# Minibinder substitutions against a Nitrospira radical SAM protein

The target was a radical SAM core domain-containing protein from Nitrospira sp. KM1, possibly just one domain of it.

Target sequence: MNYDLMKDLVGMGANLTMNTTVNYDQLMDLLAIAKVSGSHITIGFAVSYDHLRELATIGGNQITFVL

Starting binder: SKKIIKKFIKALIKNLKRILKKILKKYEKDEAAEEEFEFVIEVEEVIDENEDISEETLEKILERLEKIYRKEGFEYALKLIKELKEELKKIKKN

Predicted starting complex, target first:
Amino acid sequence: MNYDLMKDLVGMGANLTMNTTVNYDQLMDLLAIAKVSGSHITIGFAVSYDHLRELATIGGNQITFVL
Amino acid sequence: SKKIIKKFIKALIKNLKRILKKILKKYEKDEAAEEEFEFVIEVEEVIDENEDISEETLEKILERLEKIYRKEGFEYALKLIKELKEELKKIKKN
């Protein structure tokens, strides 16, 4: 699943469960789109602790981590 | 930070651009949608071209976006816009 398609799906309001990695800047872009559309994002890959804290702060109840 | 605020404004703009394209395809003469689309294009250019965009300009953009999204009834976008306005206030005070 390529990144451009992920952006389109999230923008349309679809919830996204991510099993493949994207870089952190791409992940933040997807979260920004989700905040606008109301989509929920589930991250199924490892992210640094500092990035987890930032994502949790911004994403609130729209983001889930698989730890 | 101002970089994150710009990223969220870009998301608001991209979503609005998609909506307005649909409206303009369906309705040949929708003056309000045409004006809003021109605004969307203008903001997209300003944000892409200006790395050092002022907090005042970002506030003006958010105020206009709020008016547009209120007409469209997007609850999540309106909540986000409110949060971004509060974040800009913090930046201006610091």
């Amino acid at each position: 699943m390529n990144y451009d398609l992920m952006k389109d799906l999230v923008g349309m309001g679809a919830n996204l469960t991510m099993n493949t990695t994207v870089n952190y800047d791409q992940l933040m872009d997807l979260l920004a789109i989700a905040k606008v559309s109301g989509s929920h994002i589930t991250i199924g890959f490892a992210v640094s602790y500092d990035h987890l804290r930032e994502l949790a702060t911004i994403g609130g109840n729209q983001i889930t981590f698989v730890l | 930070s101002k970089k994150i605020i710009k990223k969220f404004i870009k998301a608001l703009i991209k979503n609005l651009k998609r909506i307005l394209k649909k409206i303009l395809k369906k309705y040949e003469k929708d003056e309000a949608a045409e004006e809003e689309f021109e605004f969307v294009i203008e903001v997209e250019e300003v944000i892409d071209e200006n790395e050092d965009i002022s907090e005042e300009t970002l506030e003006k953009i958010l105020e206009r976006l709020e008016k547009i999204y209120r007409k469209e009834g997007f609850e999540y976008a309106l909540k986000l816009i409110k949060e971004l306005k509060e974040e800009l206030k913090k930046i201006k005070k610091n």

Binding was never measured; every structure and outcome here was a computed prediction.

## K7L and Y69L

Binder K7, in helix 1, formed salt bridges with target D25 and D29 and lay against M28 and D29. Binder Y69, in helix 3, grazed target V36. Basically, K7L with Y69L pushed predicted binding downward, and the starting binder remained the working design. The variant had no reliable placement. Leucine cannot pair with aspartates, but the effects of the substitutions could not be separated.

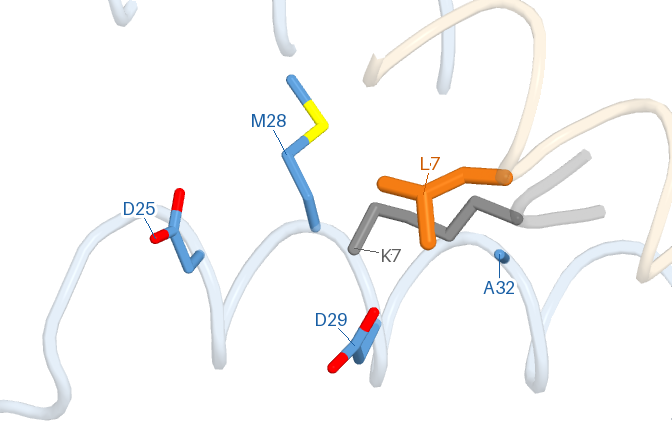
K7L near target D25, M28, D29 and A32, with the old side chain gray, the new one orange and target residues blue. Each close-up shows one of several predicted models, with close polar atoms joined by dashes; some don't hold up in repeat predictions, and the text doesn't count them.

## K14R

Binder K14, in helix 1, sat near the like charge of the target's K7. Variant K14R gave a predicted affinity gain and became the working design. The arginine rested against target K7 and I33 and formed a salt bridge with D8. Its longer reach and broad charged group probably turned an unfavorable spot into a useful one.

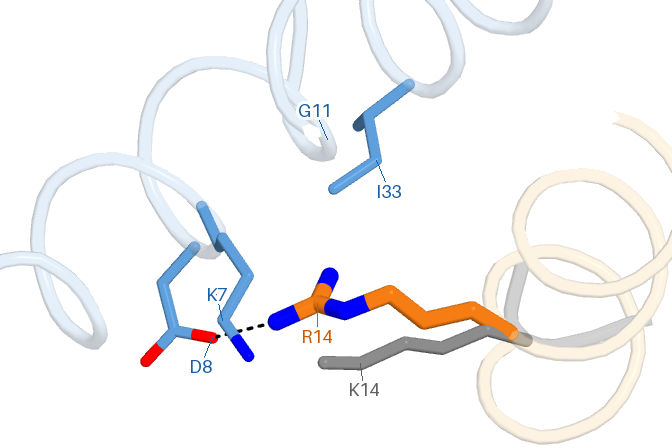
K14R near target K7, D8, G11 and I33.

## E28P and Y76T

Binder E28, in a loop, had no lasting target contact, while Y76, in helix 4, lay against target S37 and G38. Predicted affinity for E28P with Y76T was severely compromised, and the pair was dropped. No dependable binding arrangement emerged. Proline may have strained the loop, or threonine may have been too small to replace the ring.

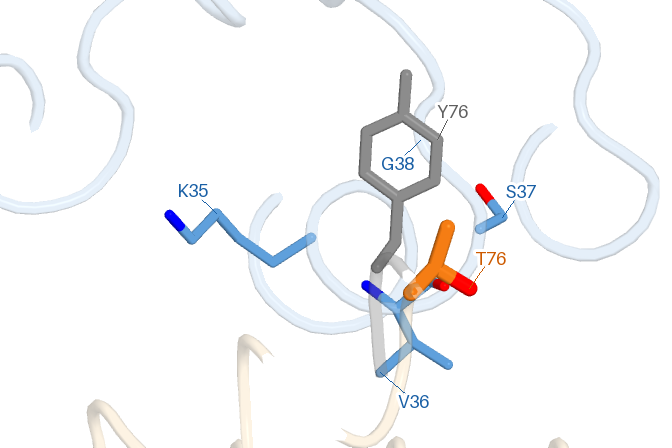
Y76T near target K35, V36, S37 and G38, with the variant overlaid on the earlier design's pose.

## I4M and R14K

In helix 1, binder I4 touched target I58, and R14 contacted target K7, I33 and D8. As a result of I4M and R14K, predicted affinity fell, so neither was kept. M4 moved to target M28, K14 again faced the target's K7, and binder K7 lost its salt bridge with target D25. Undoing the earlier arginine gain probably contributed.

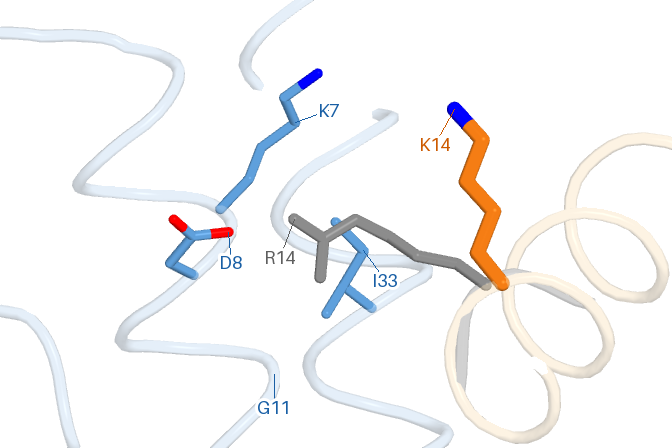
R14K near target K7, D8, G11 and I33.

## N15L

Binder N15, in helix 1, rested on target V36. Basically, N15L pushed predicted binding sharply downward and was discarded. The binder could no longer be placed with confidence. Leucine might seem a natural partner for valine, and the contacts did not explain the loss.

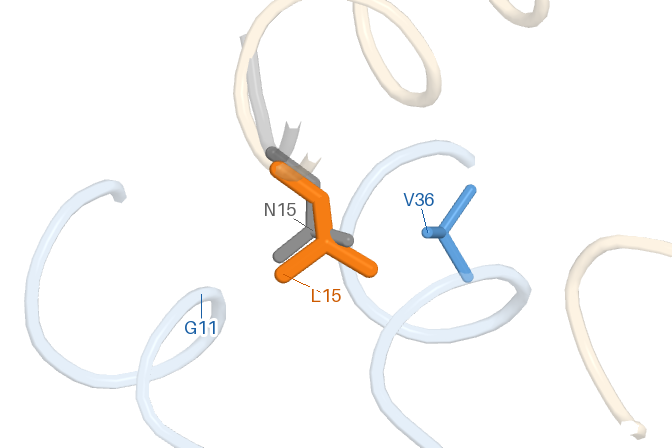
N15L near target G11 and V36.

## K7Q and A11I

Binder K7 paired with target D25 and D29 and touched M28. One helical turn along, binder A11 sat against target A32 and I33. The K7Q and A11I variant showed a large predicted affinity loss and was set aside. Its position on the target was uncertain. Isoleucine may have crowded a space suited to alanine, although the charge at position 7 was removed too.

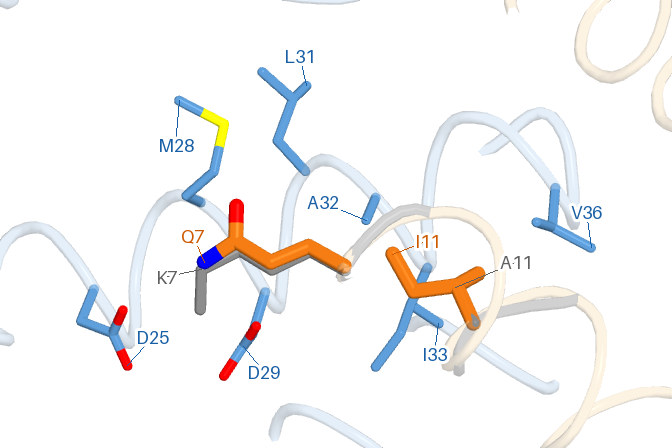
A11I and K7Q near target D25, M28, D29, L31, A32, I33 and V36, with the variant overlaid on the earlier design's pose.

## I4T

Binder I4 made a hydrophobic contact with target I58. Predicted affinity for I4T was badly compromised, so isoleucine stayed. T4 only brushed I58. Threonine is also branched but is smaller and polar, which suggested that this site needed nonpolar bulk.

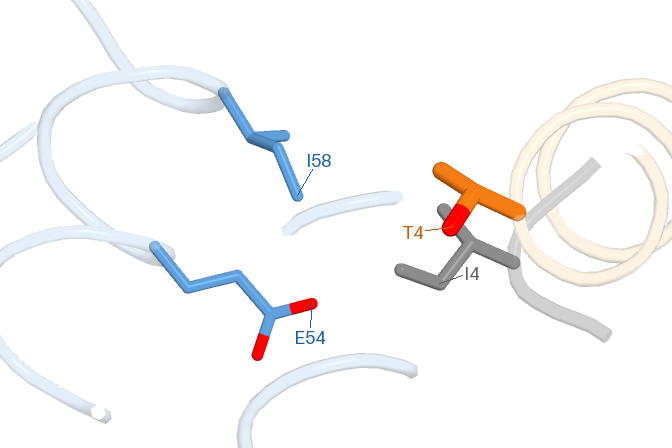
I4T near target E54 and I58.

## N15H and R18L

Binder N15 lay on target V36, and R18, further along helix 1, skimmed target G11. With N15H and R18L, predicted affinity toward the target declined, and the working design stood. H15 still touched V36, while L18 made no consistent contact. These small differences did not clearly account for the result.

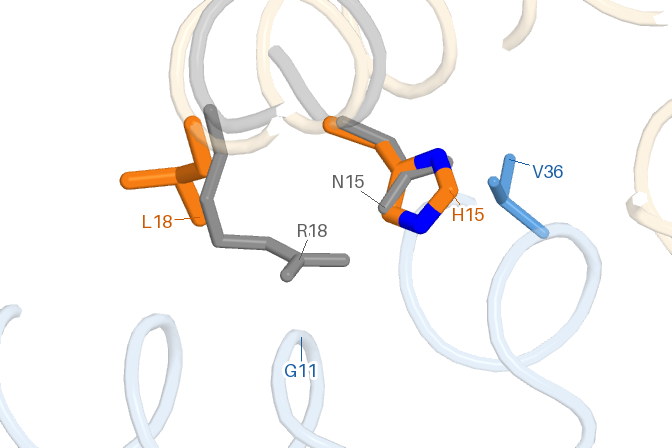
N15H and R18L near target G11 and V36.

## I4M and L80M

Binder I4 touched target I58, and L80, in helix 4, sat against target K35 and V36. Basically, I4M with L80M pushed predicted binding downward, and neither was adopted.

M4 reached target M28 as well as I58, and M80 kept the leucine's partners. However, binder Y76 left target S37 and G38, binder E83 lost its salt bridge with target K35, and binder R14 came near the like charge of target K7. The flexible methionines may have seated the helices less well.

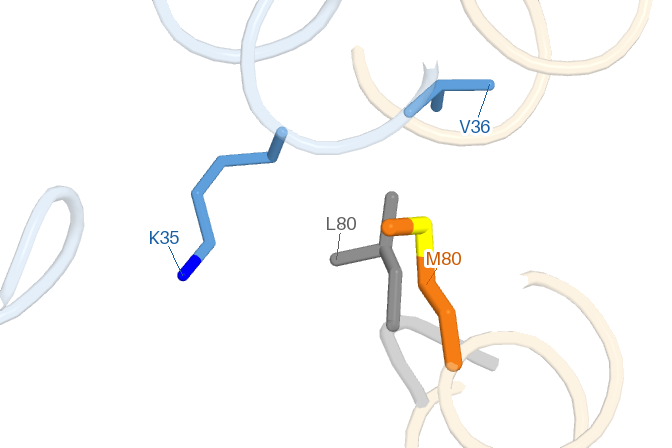
L80M near target K35 and V36.

## K7M

Binder K7 bridged to target D25 and D29 and leaned on M28. Variant K7M came out at about parity in predicted affinity and was not carried forward. M7 lay against target M28 and A32, while binder I4 lost target I58. Nonpolar contact apparently made up for the salt bridges, so a charge was not essential here.

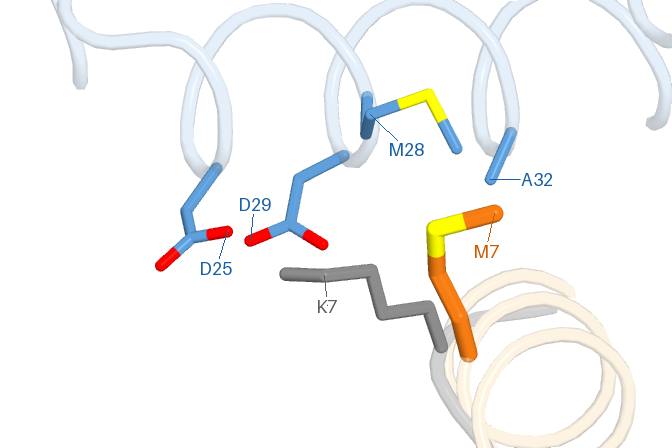
K7M near target D25, M28, D29 and A32.

## K7H and L12W

Binder K7 contacted target D25, M28 and D29, and L12, also in helix 1, touched target V36. Predicted affinity for K7H with L12W was heavily compromised, and the pair was rejected. No convincing placement was found. Tryptophan's bulk may have held the helix off the target, but it was not tested alone.

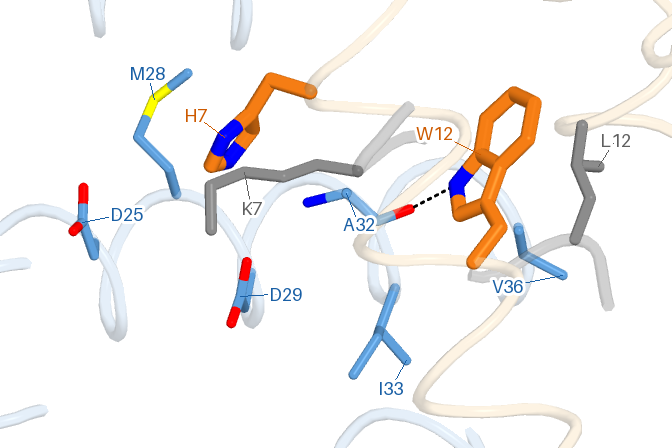
K7H and L12W near target D25, M28, D29, A32, I33 and V36.

## K7H and A77L

Binder K7 had the same partners as before, and A77, in helix 4, only just reached target V36. As a result of K7H and A77L, predicted affinity rose, and this became the working design.

H7 hydrogen-bonded to target D25 and D29 and rested on D25 and M28, while L77 settled against V36. Binder K3 and K10 gained salt bridges with target D25 and D29, respectively, and binder I4 met target E54. Binder Y76 lost target S37 and G38, and binder L80 lost target K35.

Better coverage of the valine and new charge pairs may both have helped. Histidine was evidently tolerated, pointing to L12W as the likelier problem in the previous variant.

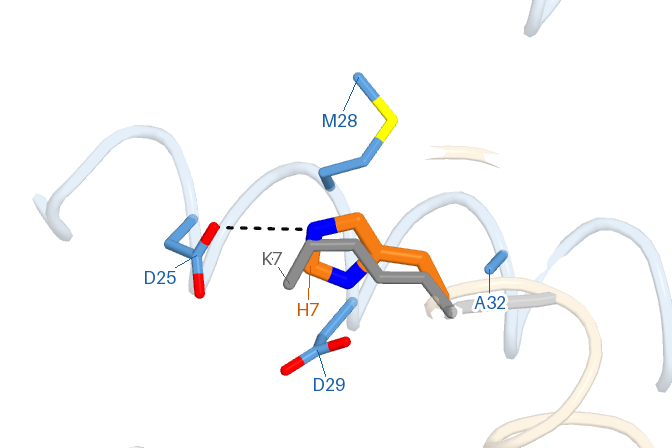
K7H near target D25, M28, D29 and A32.

## H7K and E36Y

Binder H7 hydrogen-bonded to target D25 and D29 and touched D25 and M28. Binder E36, in helix 2, had no persistent target contact. Basically, H7K with E36Y pushed predicted binding upward, and both entered the working design.

The binder shifted on the target. K7 formed a salt bridge with target D25 and lay on M28, while Y36 made no steady contact. Binder I4 and F8 gained target M28, and F8 also reached L31. The salt bridges from binder K3 and K10 disappeared, as did I4's contact with target I58. Fuller packing around M28 may explain the gain, though neither substitution could be credited alone.

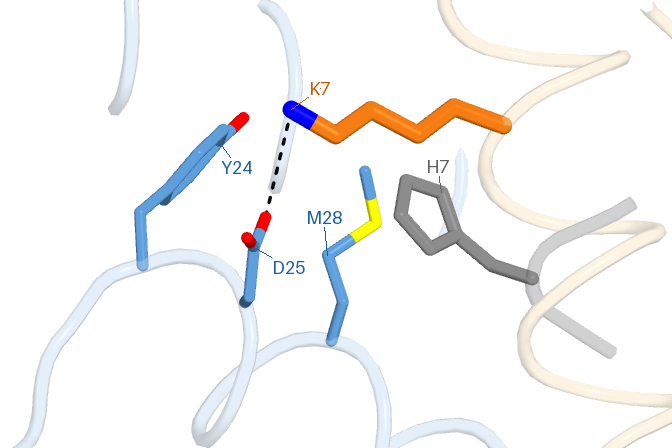
H7K near target Y24, D25 and M28, with the old binder overlaid on the new pose.

## L78K and K93N

Binder L78 and K93, both in helix 4, made no regular contact with the target. The L78K and K93N variant left predicted affinity about level and was not retained. The new residues also stayed off the interface, which probably explained the lack of effect.

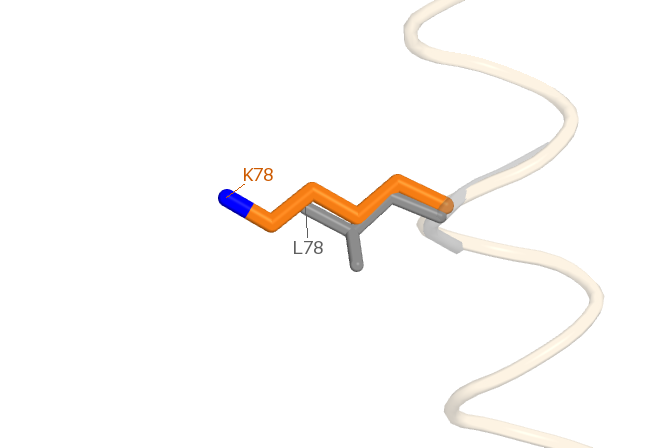
L78K, with no target residue close enough to draw.

## N15L and L80A

Binder N15 now rested on target I33, and L80 on target V36. Predicted affinity for N15L with L80A was compromised, leaving the working design unchanged.

L15 touched both I33 and V36, and A80 still touched V36. Binder I4 regained target I58 and binder Y76 met V36, but binder F8, R18 and K79 lost target M28, I33 and V36, respectively. R18 also approached the like charge of target K7. N15L had already fared poorly alone, so it plausibly contributed.

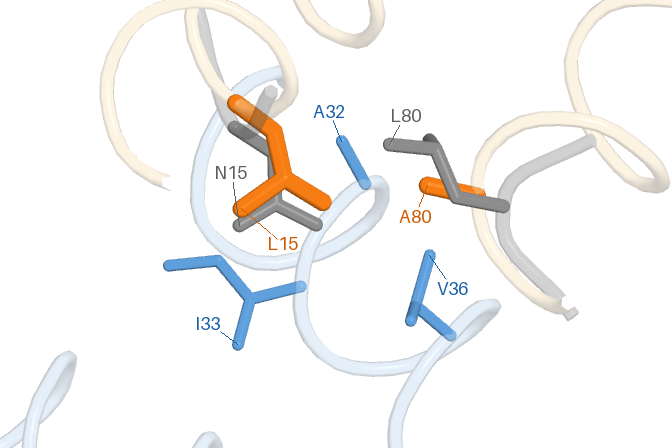
N15L and L80A near target A32, I33 and V36.

## R18K and L80F

Binder R18 lay against target I33, and L80 against target V36. As a result of R18K and L80F, much predicted affinity was lost, and both were discarded. The binder moved, and neither new residue held a contact. Binder K7, R14 and K79 also lost their packing against target M28, D29 and V36, respectively. The rigid phenyl ring may have fitted poorly, or lysine may have lacked arginine's broad contact surface.

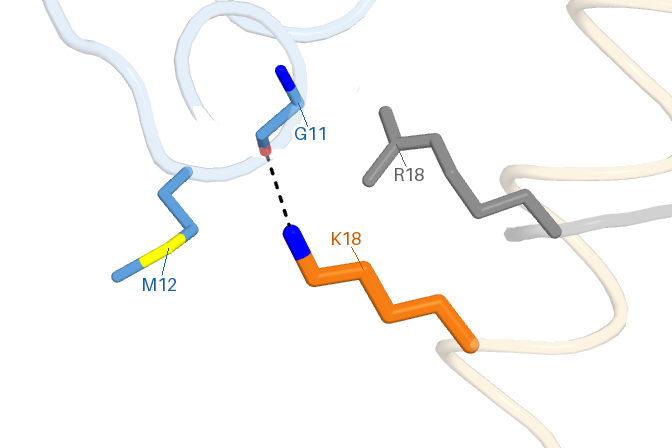
R18K near target G11 and M12, with the old binder overlaid on the new pose.

## Final design: K14R, E36Y and A77L

The best design carried K14R, E36Y and A77L, with lysine restored at position 7. Its predicted binding was far better than the starting binder's, and its interface was modelled with confidence.

Final binder: SKKIIKKFIKALIRNLKRILKKILKKYEKDEAAEEYFEFVIEVEEVIDENEDISEETLEKILERLEKIYRKEGFEYLLKLIKELKEELKKIKKN

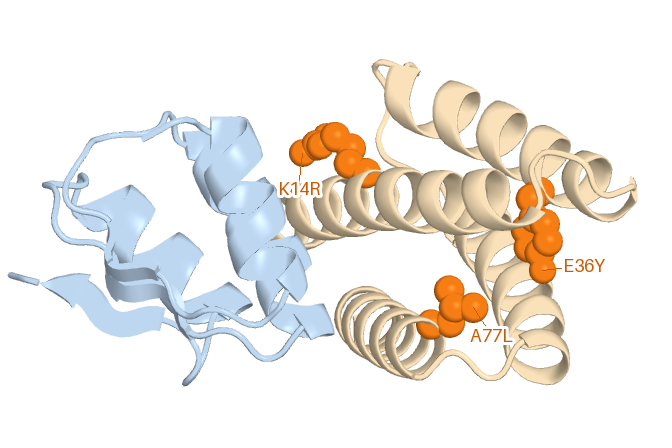
The final complex, with the target pale blue, the binder pale orange and side chains that differ from the start as orange spheres.

## What the predictions favored

The predictions favored nonpolar side chains on binder helix 1 covering the target's helical surface. I4 sat on target M28 and E54, and F8 spanned M28, L31, A32, K35 and I58. Small A11 lay on target M28, and L12 on A32. From helix 4, binder K79 and L80 covered target V36, and E83 lay against K35.

Positive residues suited the target's aspartates. Binder K7 paired with target D25, although methionine and histidine could also serve there. Arginine was preferred to lysine at binder position 14, pairing first with target D8 and finally with D29. Binder N15 and R18 were best left in place, ending against target I33.

The clearest things to avoid were threonine at binder position 4 and leucine at 15, each costly alone. Larger residues at 11 and 12, methionine at 4, and replacements at 18, 76 or 80 fared poorly only in pairs, making them less certain warnings.